Q: What is the target, and where is the site?

A: It is an endonuclease domain-containing protein from Bacteroidia, possibly just one domain. The site is largely helical, with hydrophobic side chains bordered by charged ones.

Q: Here is the target: MKYSEIKARASELRKNQTPSEKLLWQNLRKHKLIGKKFLRQHPIVYESRGNEHFFFVPDFYCAQVKLAVELDGKIHEKTIERDTHRDSILNSMGIRIVRINNEELMDMDSVLKRIELALKQ

And the starting nanobody: QVQLQESGGGSVQPGGSLTLSCAASGYTSDDWYVGWFRQAPGKENEGVAAIFTEDGEATYADSVKGRFTISRDNAKDTVYLRMNSLKPEDTAIYYCASVDLSLPNPRSFHYWGQGTQVTVSS

Backbone model:
């Protein structure tokens, strides 16, 4: 996939924010969590095979510490295969992933504490 | 000023059903995150179910999945928790809580009701 196509898709995802993404984003935007800047739907190339590029698009990403945050919504989830190969490559790039289930949002203080602890590692 | 009023609590036999209501006053939009929480004697407060009132997306704690259903009626500014197949372990004070997603700083639930007792015993 060309980079311009990925930028267009990421922009579309940012416009079509789900309510759960909106809830968490309002707590992360404007450097609200320990002064760290988060980006929404920021594509990360993790592998290229010839002229083909593979992208990871986390819901939120802090480039300063290479921390990705993903919301896993059961209602909107098709079977998402976690590619252990992809995760291994991301880990070798220094990228860590915190995965939050949507039901955890009932306790936002706990969610933010988990993200904060990960930001400090 | 937003106020939440729970109703529908009471005593039932194991296997019985109850429906809790959370009626709000002072709402100016349909863009809410509303949750039900419960606290049993000697236990920590826990989230039970929550709903985004704009699109109706709902989530549930594992302990109530398949037995409880959360729903909303935006015309009445009311959220319901239908509780089926009740167990003695469901005995608790149930609290409704909400946060307005249209306002800044939806960090935590801003509004809480006074609670309604649910007792499941023979």
């Amino acid at each position: 996939m060309k980079y311009s196509e990925i930028k267009a898709r990421a922009s579309e995802l940012r416009k079509n924010q789900t309510p759960s993404e909106k809830l968490l984003w309002q707590n992360l935007r404007k450097h609200k969590l320990i002064g760290k800047k988060f980006l929404r739907q920021h594509p990360i190339v993790y592998e290229s095979r010839g002229n083909e590029h593979f992208f990871f698009v986390p819901d939120f990403y802090c480039a300063q510490v290479k921390l990705a945050v993903e919301l896993d919504g059961k209602i909107h989830e098709k079977t998402i295969e976690r590619d252990t190969h992809r995760d291994s490559i991301l880990n070798s790039m220094g990228i860590r992933i915190v995965r939050i289930n949507n039901e955890e949002l009932m306790d936002m203080d706990s969610v933010l504490k988990r993200i904060e602890l990960a930001l400090k590692q | 000023q937003v106020q939440l009023q729970e109703s529908g609590g009471g005593s039932v036999q194991p296997g019985g059903s109850l429906t809790l209501s959370c009626a709000a006053s002072g709402y100016t939009s349909d863009d809410w995150y509303v949750g039900w929480f419960r606290q049993a004697p000697g236990k920590e407060n826990e989230g039970v179910a929550a709903i985004f009132t704009e699109d109706g997306e709902a989530t549930y704690a594992d302990s109530v999945k398949g037995r409880f259903t959360i729903s909303r009626d935006n015309a009445k500014d009311t959220v319901y928790l239908r509780m089926n197949s009740l167990k003695p372990e469901d005995t608790a004070i149930y609290y409704c809580a909400s946060v307005d997603l249209s306002l800044p700083n939806p960090r935590s639930f801003h509004y809480w009701g006074q609670g309604t007792q649910v007792t499941v015993s023979s």

How should I read the results?

A: Structures and binding effects are all model predictions, so experiments might disagree. Each chain is numbered sequentially, without antibody numbering. Every swap is in the nanobody, and each mutant is compared with the parent, the best design so far.

Q: What does D31->Q do in CDR1?

A: It is expected to hurt badly. D31 forms a salt bridge with target K22, and the mutant has no reliable pose. This parent may depend on that charge pairing.

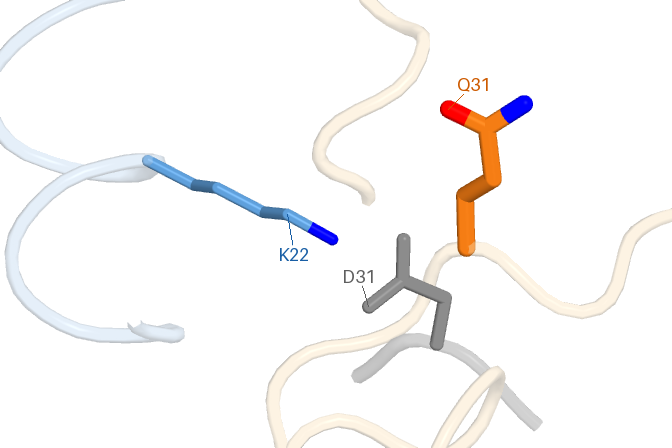
D31->Q near target K22, with the old side chain gray, the new one orange and target residues blue. Here and below, any dashes link polar atoms that lie close in one sampled model; the discussion ignores those that don't recur across predictions.

Q: And F52->Y in CDR2?

A: The calculation strongly disfavors it. F52 rests against target P19, S20 and L23, while tyrosine yields no dependable complex. The added hydroxyl may lack room or a partner.

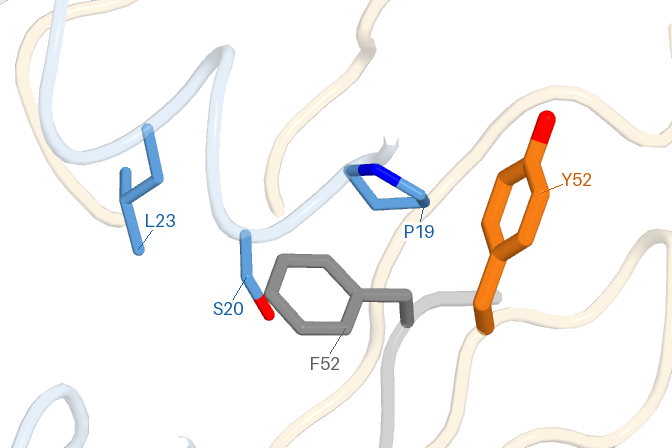
F52->Y beside target P19, S20 and L23.

Q: What about S102->N in CDR3?

A: The modelled interaction gets stronger. Serine has no lasting contact, whereas the longer asparagine reaches target K22 with a hydrogen bond. Neighboring binder L101 also gains packing against target P19 and K22. This becomes the parent.

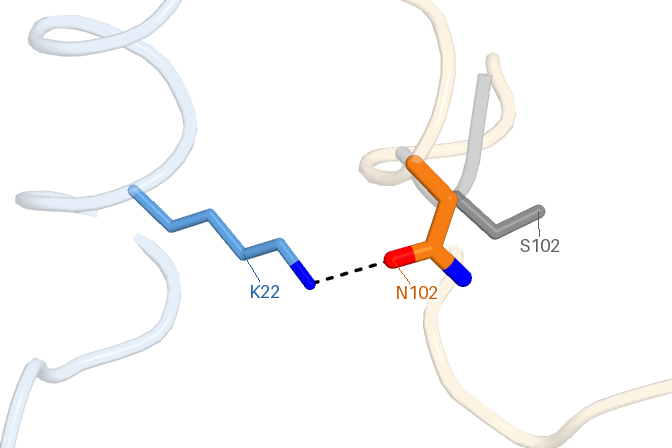
S102->N near target K22.

Q: How does Y33->F fare in CDR1?

A: It is predicted to be advantageous and is kept. The ring still lies against target L23, L105 and M106 but loses its hydrogen bond to the M106 backbone. Binder T59 gains one to the backbone of target E103. A purely nonpolar ring may settle better on this hydrophobic patch.

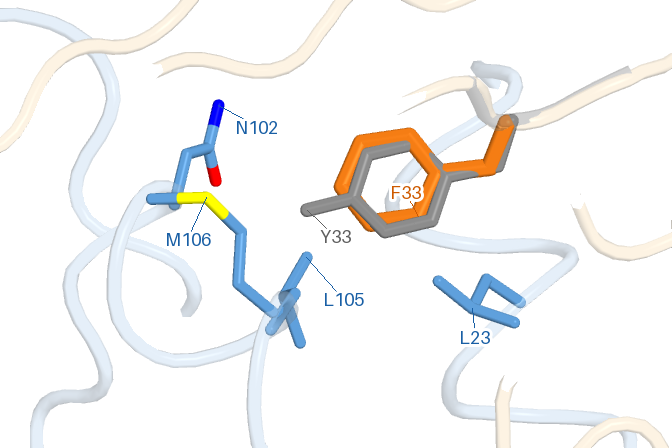
Y33->F among target L23, N102, L105 and M106.

Q: What if D31->Q comes with P104->E in CDR3?

A: The pair is expected to help, and both carry forward. Q31 hydrogen-bonds to target K22 in place of the salt bridge. E104 keeps proline's backbone hydrogen bond to target K32 and adds salt bridges with R29, K30 and K32. Binder E54 also meets target P19, and binder L103 forms a backbone hydrogen bond to target Q26. Acid suits that basic loop, but neither swap is isolated in this parent, so credit cannot be assigned.

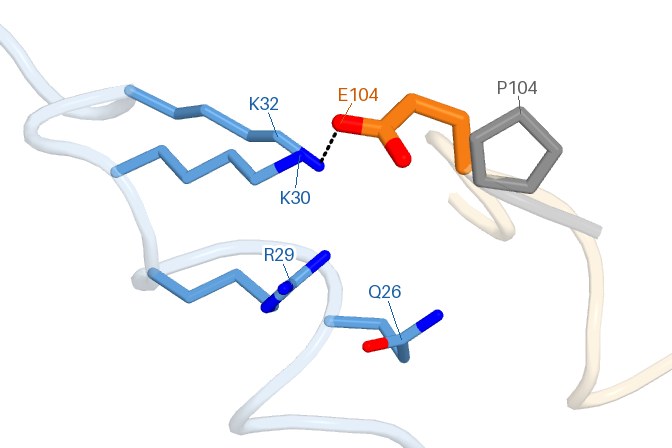
P104->E with target Q26, R29, K30 and K32.

Q: What happens with N105->R in CDR3?

A: The modelled interaction is about unchanged, so the parent stays. Asparagine only grazes target N27 and K32. Arginine leans on K32, perhaps with like charges offsetting the extra contact.

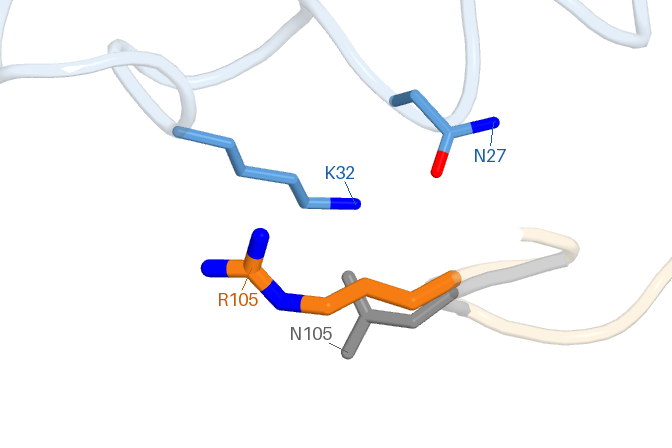
N105->R near target N27 and K32.

Q: And L101->A with F109->D, both in CDR3?

A: Together they are predicted to be severely damaging. L101 covers target P19, K22 and L23, and F109 contacts target M106. The mutant finds no convincing pose. Either shrinking the leucine or putting a charge beside methionine could be responsible.

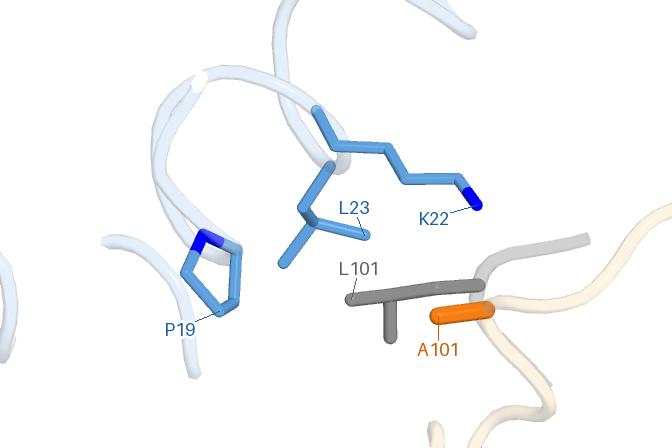
L101->A overlaid on the parent's pose, with target P19, K22 and L23.

Q: How about F52->T?

A: The modelled interaction gets much weaker, and the docking becomes uncertain. Threonine is probably too small and polar to replace the ring across target P19, S20 and L23.

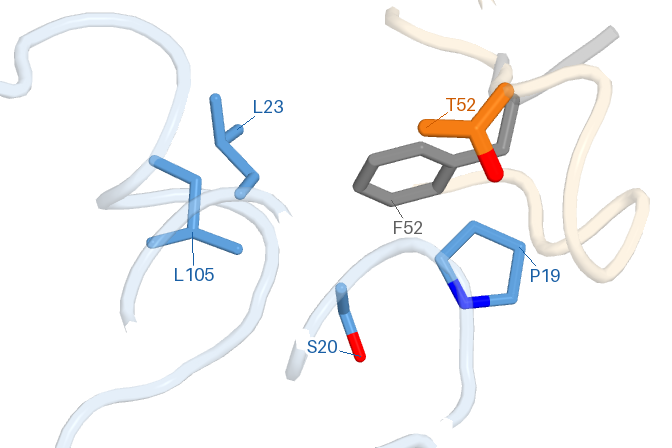
F52->T overlaid on the parent's pose, with target P19, S20, L23 and L105.

Q: What do F33->Y and the CDR3 swap R107->E do together?

A: They are strongly disfavored by the calculation. Y33 regains its bond to the target M106 backbone. R107 lies against target L112 and forms a salt bridge with D109, but glutamate merely brushes target N27. Binder T59 and N102 lose their hydrogen bonds, and L101 leaves target K22. New links from binder E54 to target K22 and binder D100 to target Q26 apparently cannot compensate. Charge reversal near D109 is a plausible cause, though the mutant also undoes a favored swap.

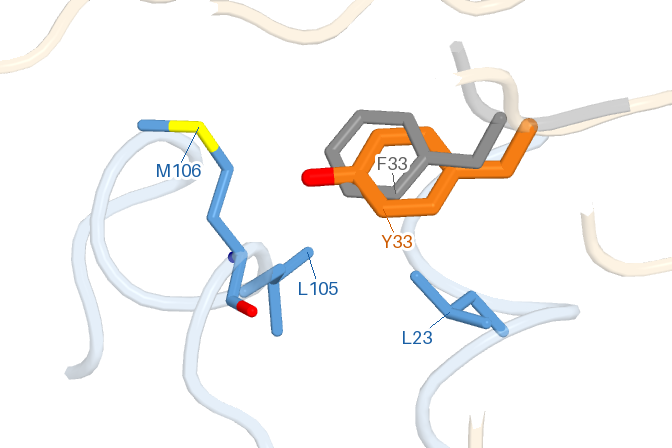
F33->Y against target L23, L105 and M106.

Q: What about P106->E with F109->L, in CDR3?

A: This is expected to hurt greatly. P106 nestles against target L23 and Q26, with a backbone hydrogen bond to N27, while F109 meets target M106. No trustworthy pose emerges. Losing proline's rigidity or the aromatic ring could explain it.

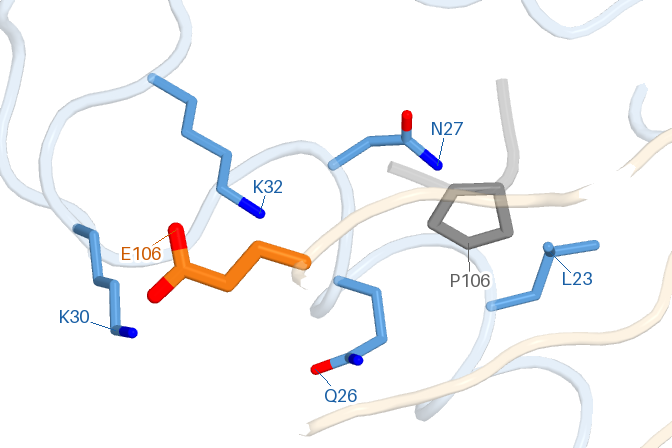
P106->E overlaid on the parent's pose, with target L23, Q26, N27, K30 and K32.

Q: And N102->S with N105->R?

A: The modelled interaction gets weaker. Serine gives up the hydrogen bond to target K22 and only skims Q26, while R105 again leans on target K32. Since N105->R alone is neutral, the loss points to binder position 102.

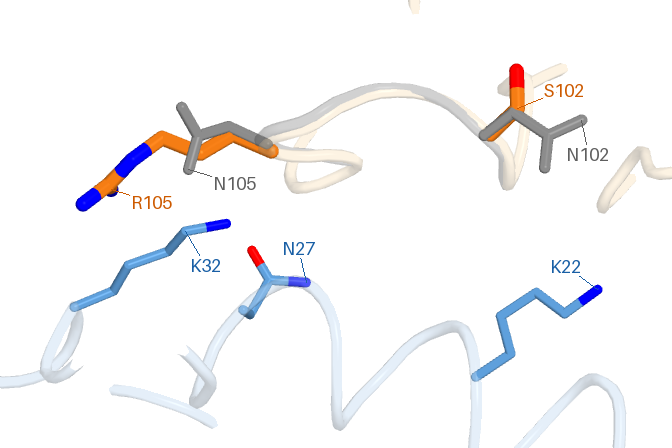
N102->S and N105->R with target K22, N27 and K32.

Q: What does L103->F do in CDR3?

A: It is predicted to be tolerated, without gain, so the parent stays. Both residues hydrogen-bond to target Q26 through their backbone, which probably leaves the side chain some freedom.

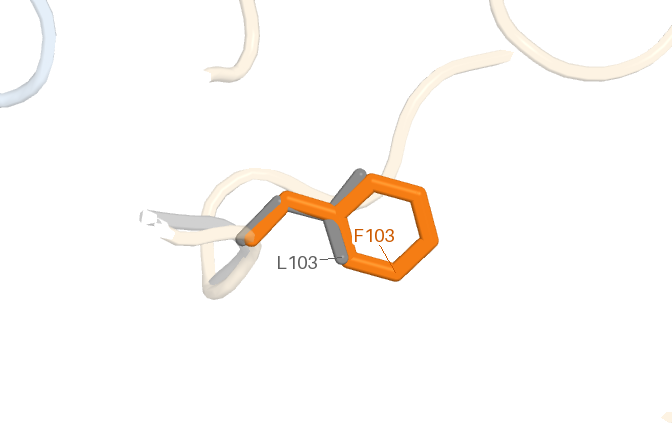
L103->F, with no target residue close enough to be drawn.

Q: And L103->W with R107->S?

A: The calculation heavily disfavors the pair and cannot place the nanobody with confidence. Serine cannot reproduce arginine's salt bridge with target D109 and is short for reaching L112. That seems the likelier cause, as position 103 accepts phenylalanine, but tryptophan's bulk may matter too.

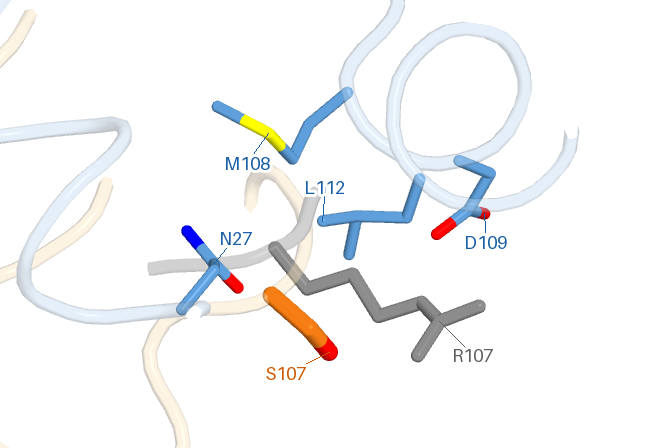
R107->S near target N27, M108, D109 and L112.

Q: How does F52->I fare?

A: It is predicted to be very damaging, with no settled pose. Isoleucine is hydrophobic but branched, so the target surface at P19, S20 and L23 seems to need phenylalanine's particular flat shape.

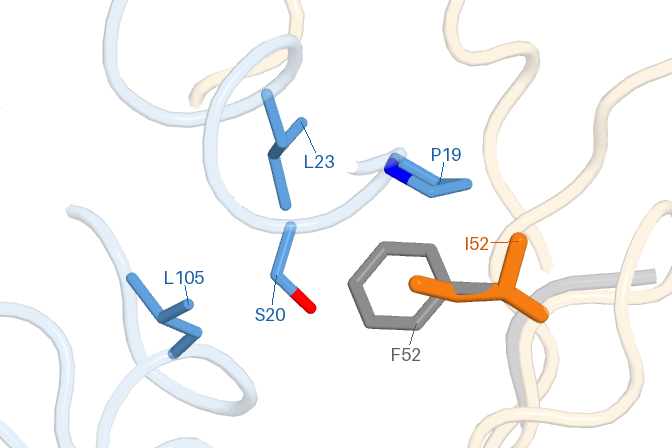
F52->I with target P19, S20, L23 and L105.

Q: What about D55->V in CDR2?

A: It is expected to hurt. Both side chains touch target P19, but binder E54 loses its own contact there. Valine may shift the loop, though the contacts do not establish why.

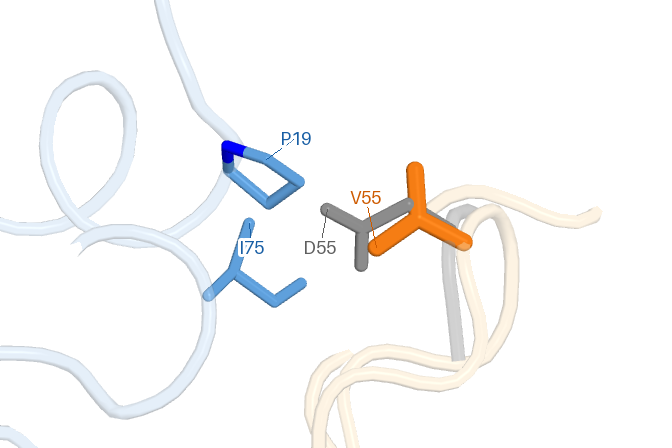
D55->V near target P19 and I75.

Q: And F109->Y?

A: The modelled interaction weakens sharply. Phenylalanine sits against target M106, whereas tyrosine leaves the binding mode unresolved. Its hydroxyl may be hard to accommodate in that nonpolar contact.

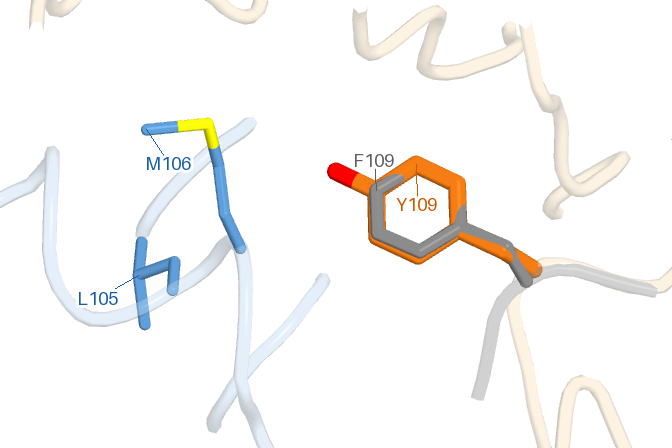
F109->Y overlaid on the parent's pose, with target L105 and M106.

Q: What happens with N105->Y?

A: The calculation is essentially indifferent, and the parent stays. Tyrosine lies against target N27 and K32, which asparagine hardly reaches. As with arginine, more contact here brings no predicted benefit.

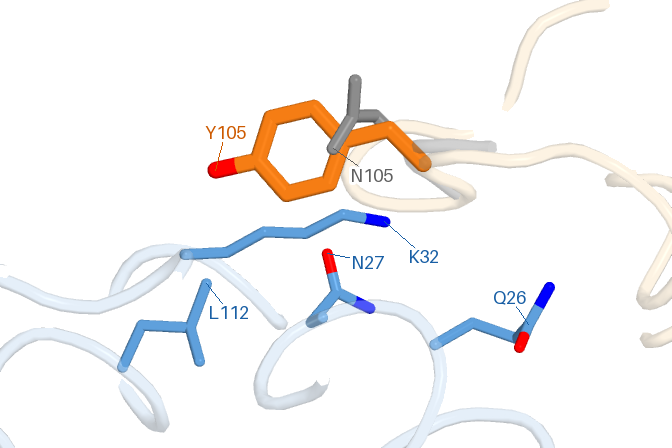
N105->Y among target Q26, N27, K32 and L112.

Q: And L101->A with L103->I?

A: They are expected to do serious harm, and no credible pose results. In the parent, L101 covers target P19, K22 and L23, and L103's backbone bonds to target Q26. Both mutants containing L101->A fare very poorly, which suggests its packing matters, although that swap never appears alone.

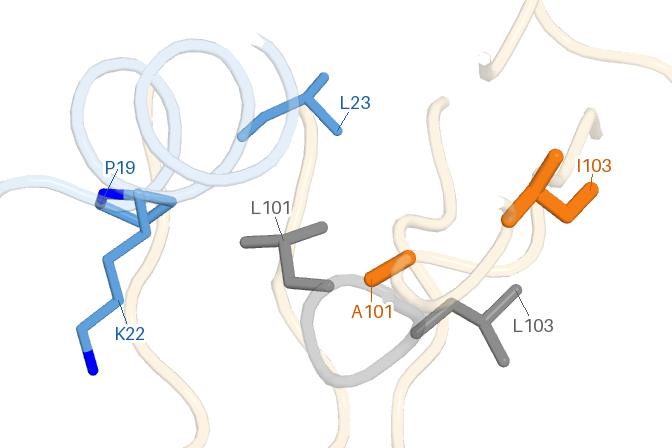
L101->A and L103->I with target P19, K22 and L23.

Q: Which design comes out best overall?

A: The one carrying D31->Q, Y33->F, S102->N and P104->E. It is strongly favored over the start, and its predicted interface is confident.

Its sequence is: QVQLQESGGGSVQPGGSLTLSCAASGYTSDQWFVGWFRQAPGKENEGVAAIFTEDGEATYADSVKGRFTISRDNAKDTVYLRMNSLKPEDTAIYYCASVDLNLENPRSFHYWGQGTQVTVSS

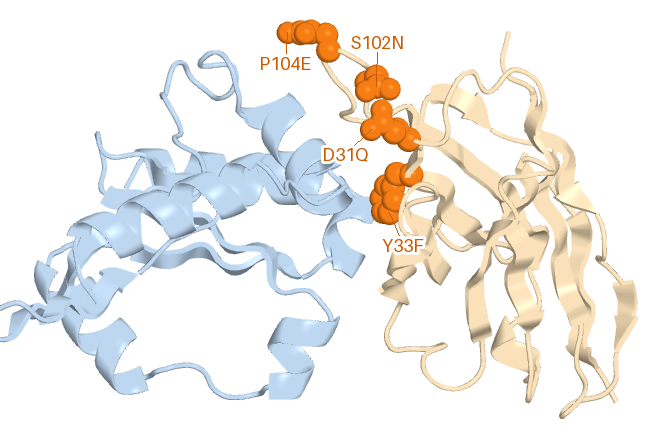
The final complex, with the target pale blue, the binder pale orange and side chains that differ from the start as orange spheres.

Q: So what does this target want from a binder?

A: The predictions favor nonpolar cover for target P19, L23, L105 and M106, supplied by phenylalanines at binder positions 33, 52 and 109, with L101 and P106 probably contributing. Around that core, they favor a design with polar partners for target K22 (binder N102 and Q31), an acid facing the target's R29, K30 and K32 (binder E104), and arginine facing target D109 (binder R107).

They disfavor tyrosine at those three phenylalanine positions, threonine or isoleucine at 52, valine at 55, and D31->Q alone in the starting design. Combinations that shrink L101 or replace P106 or R107 also fare badly. Binder positions 103 and 105 accept some larger side chains, but with no predicted gain.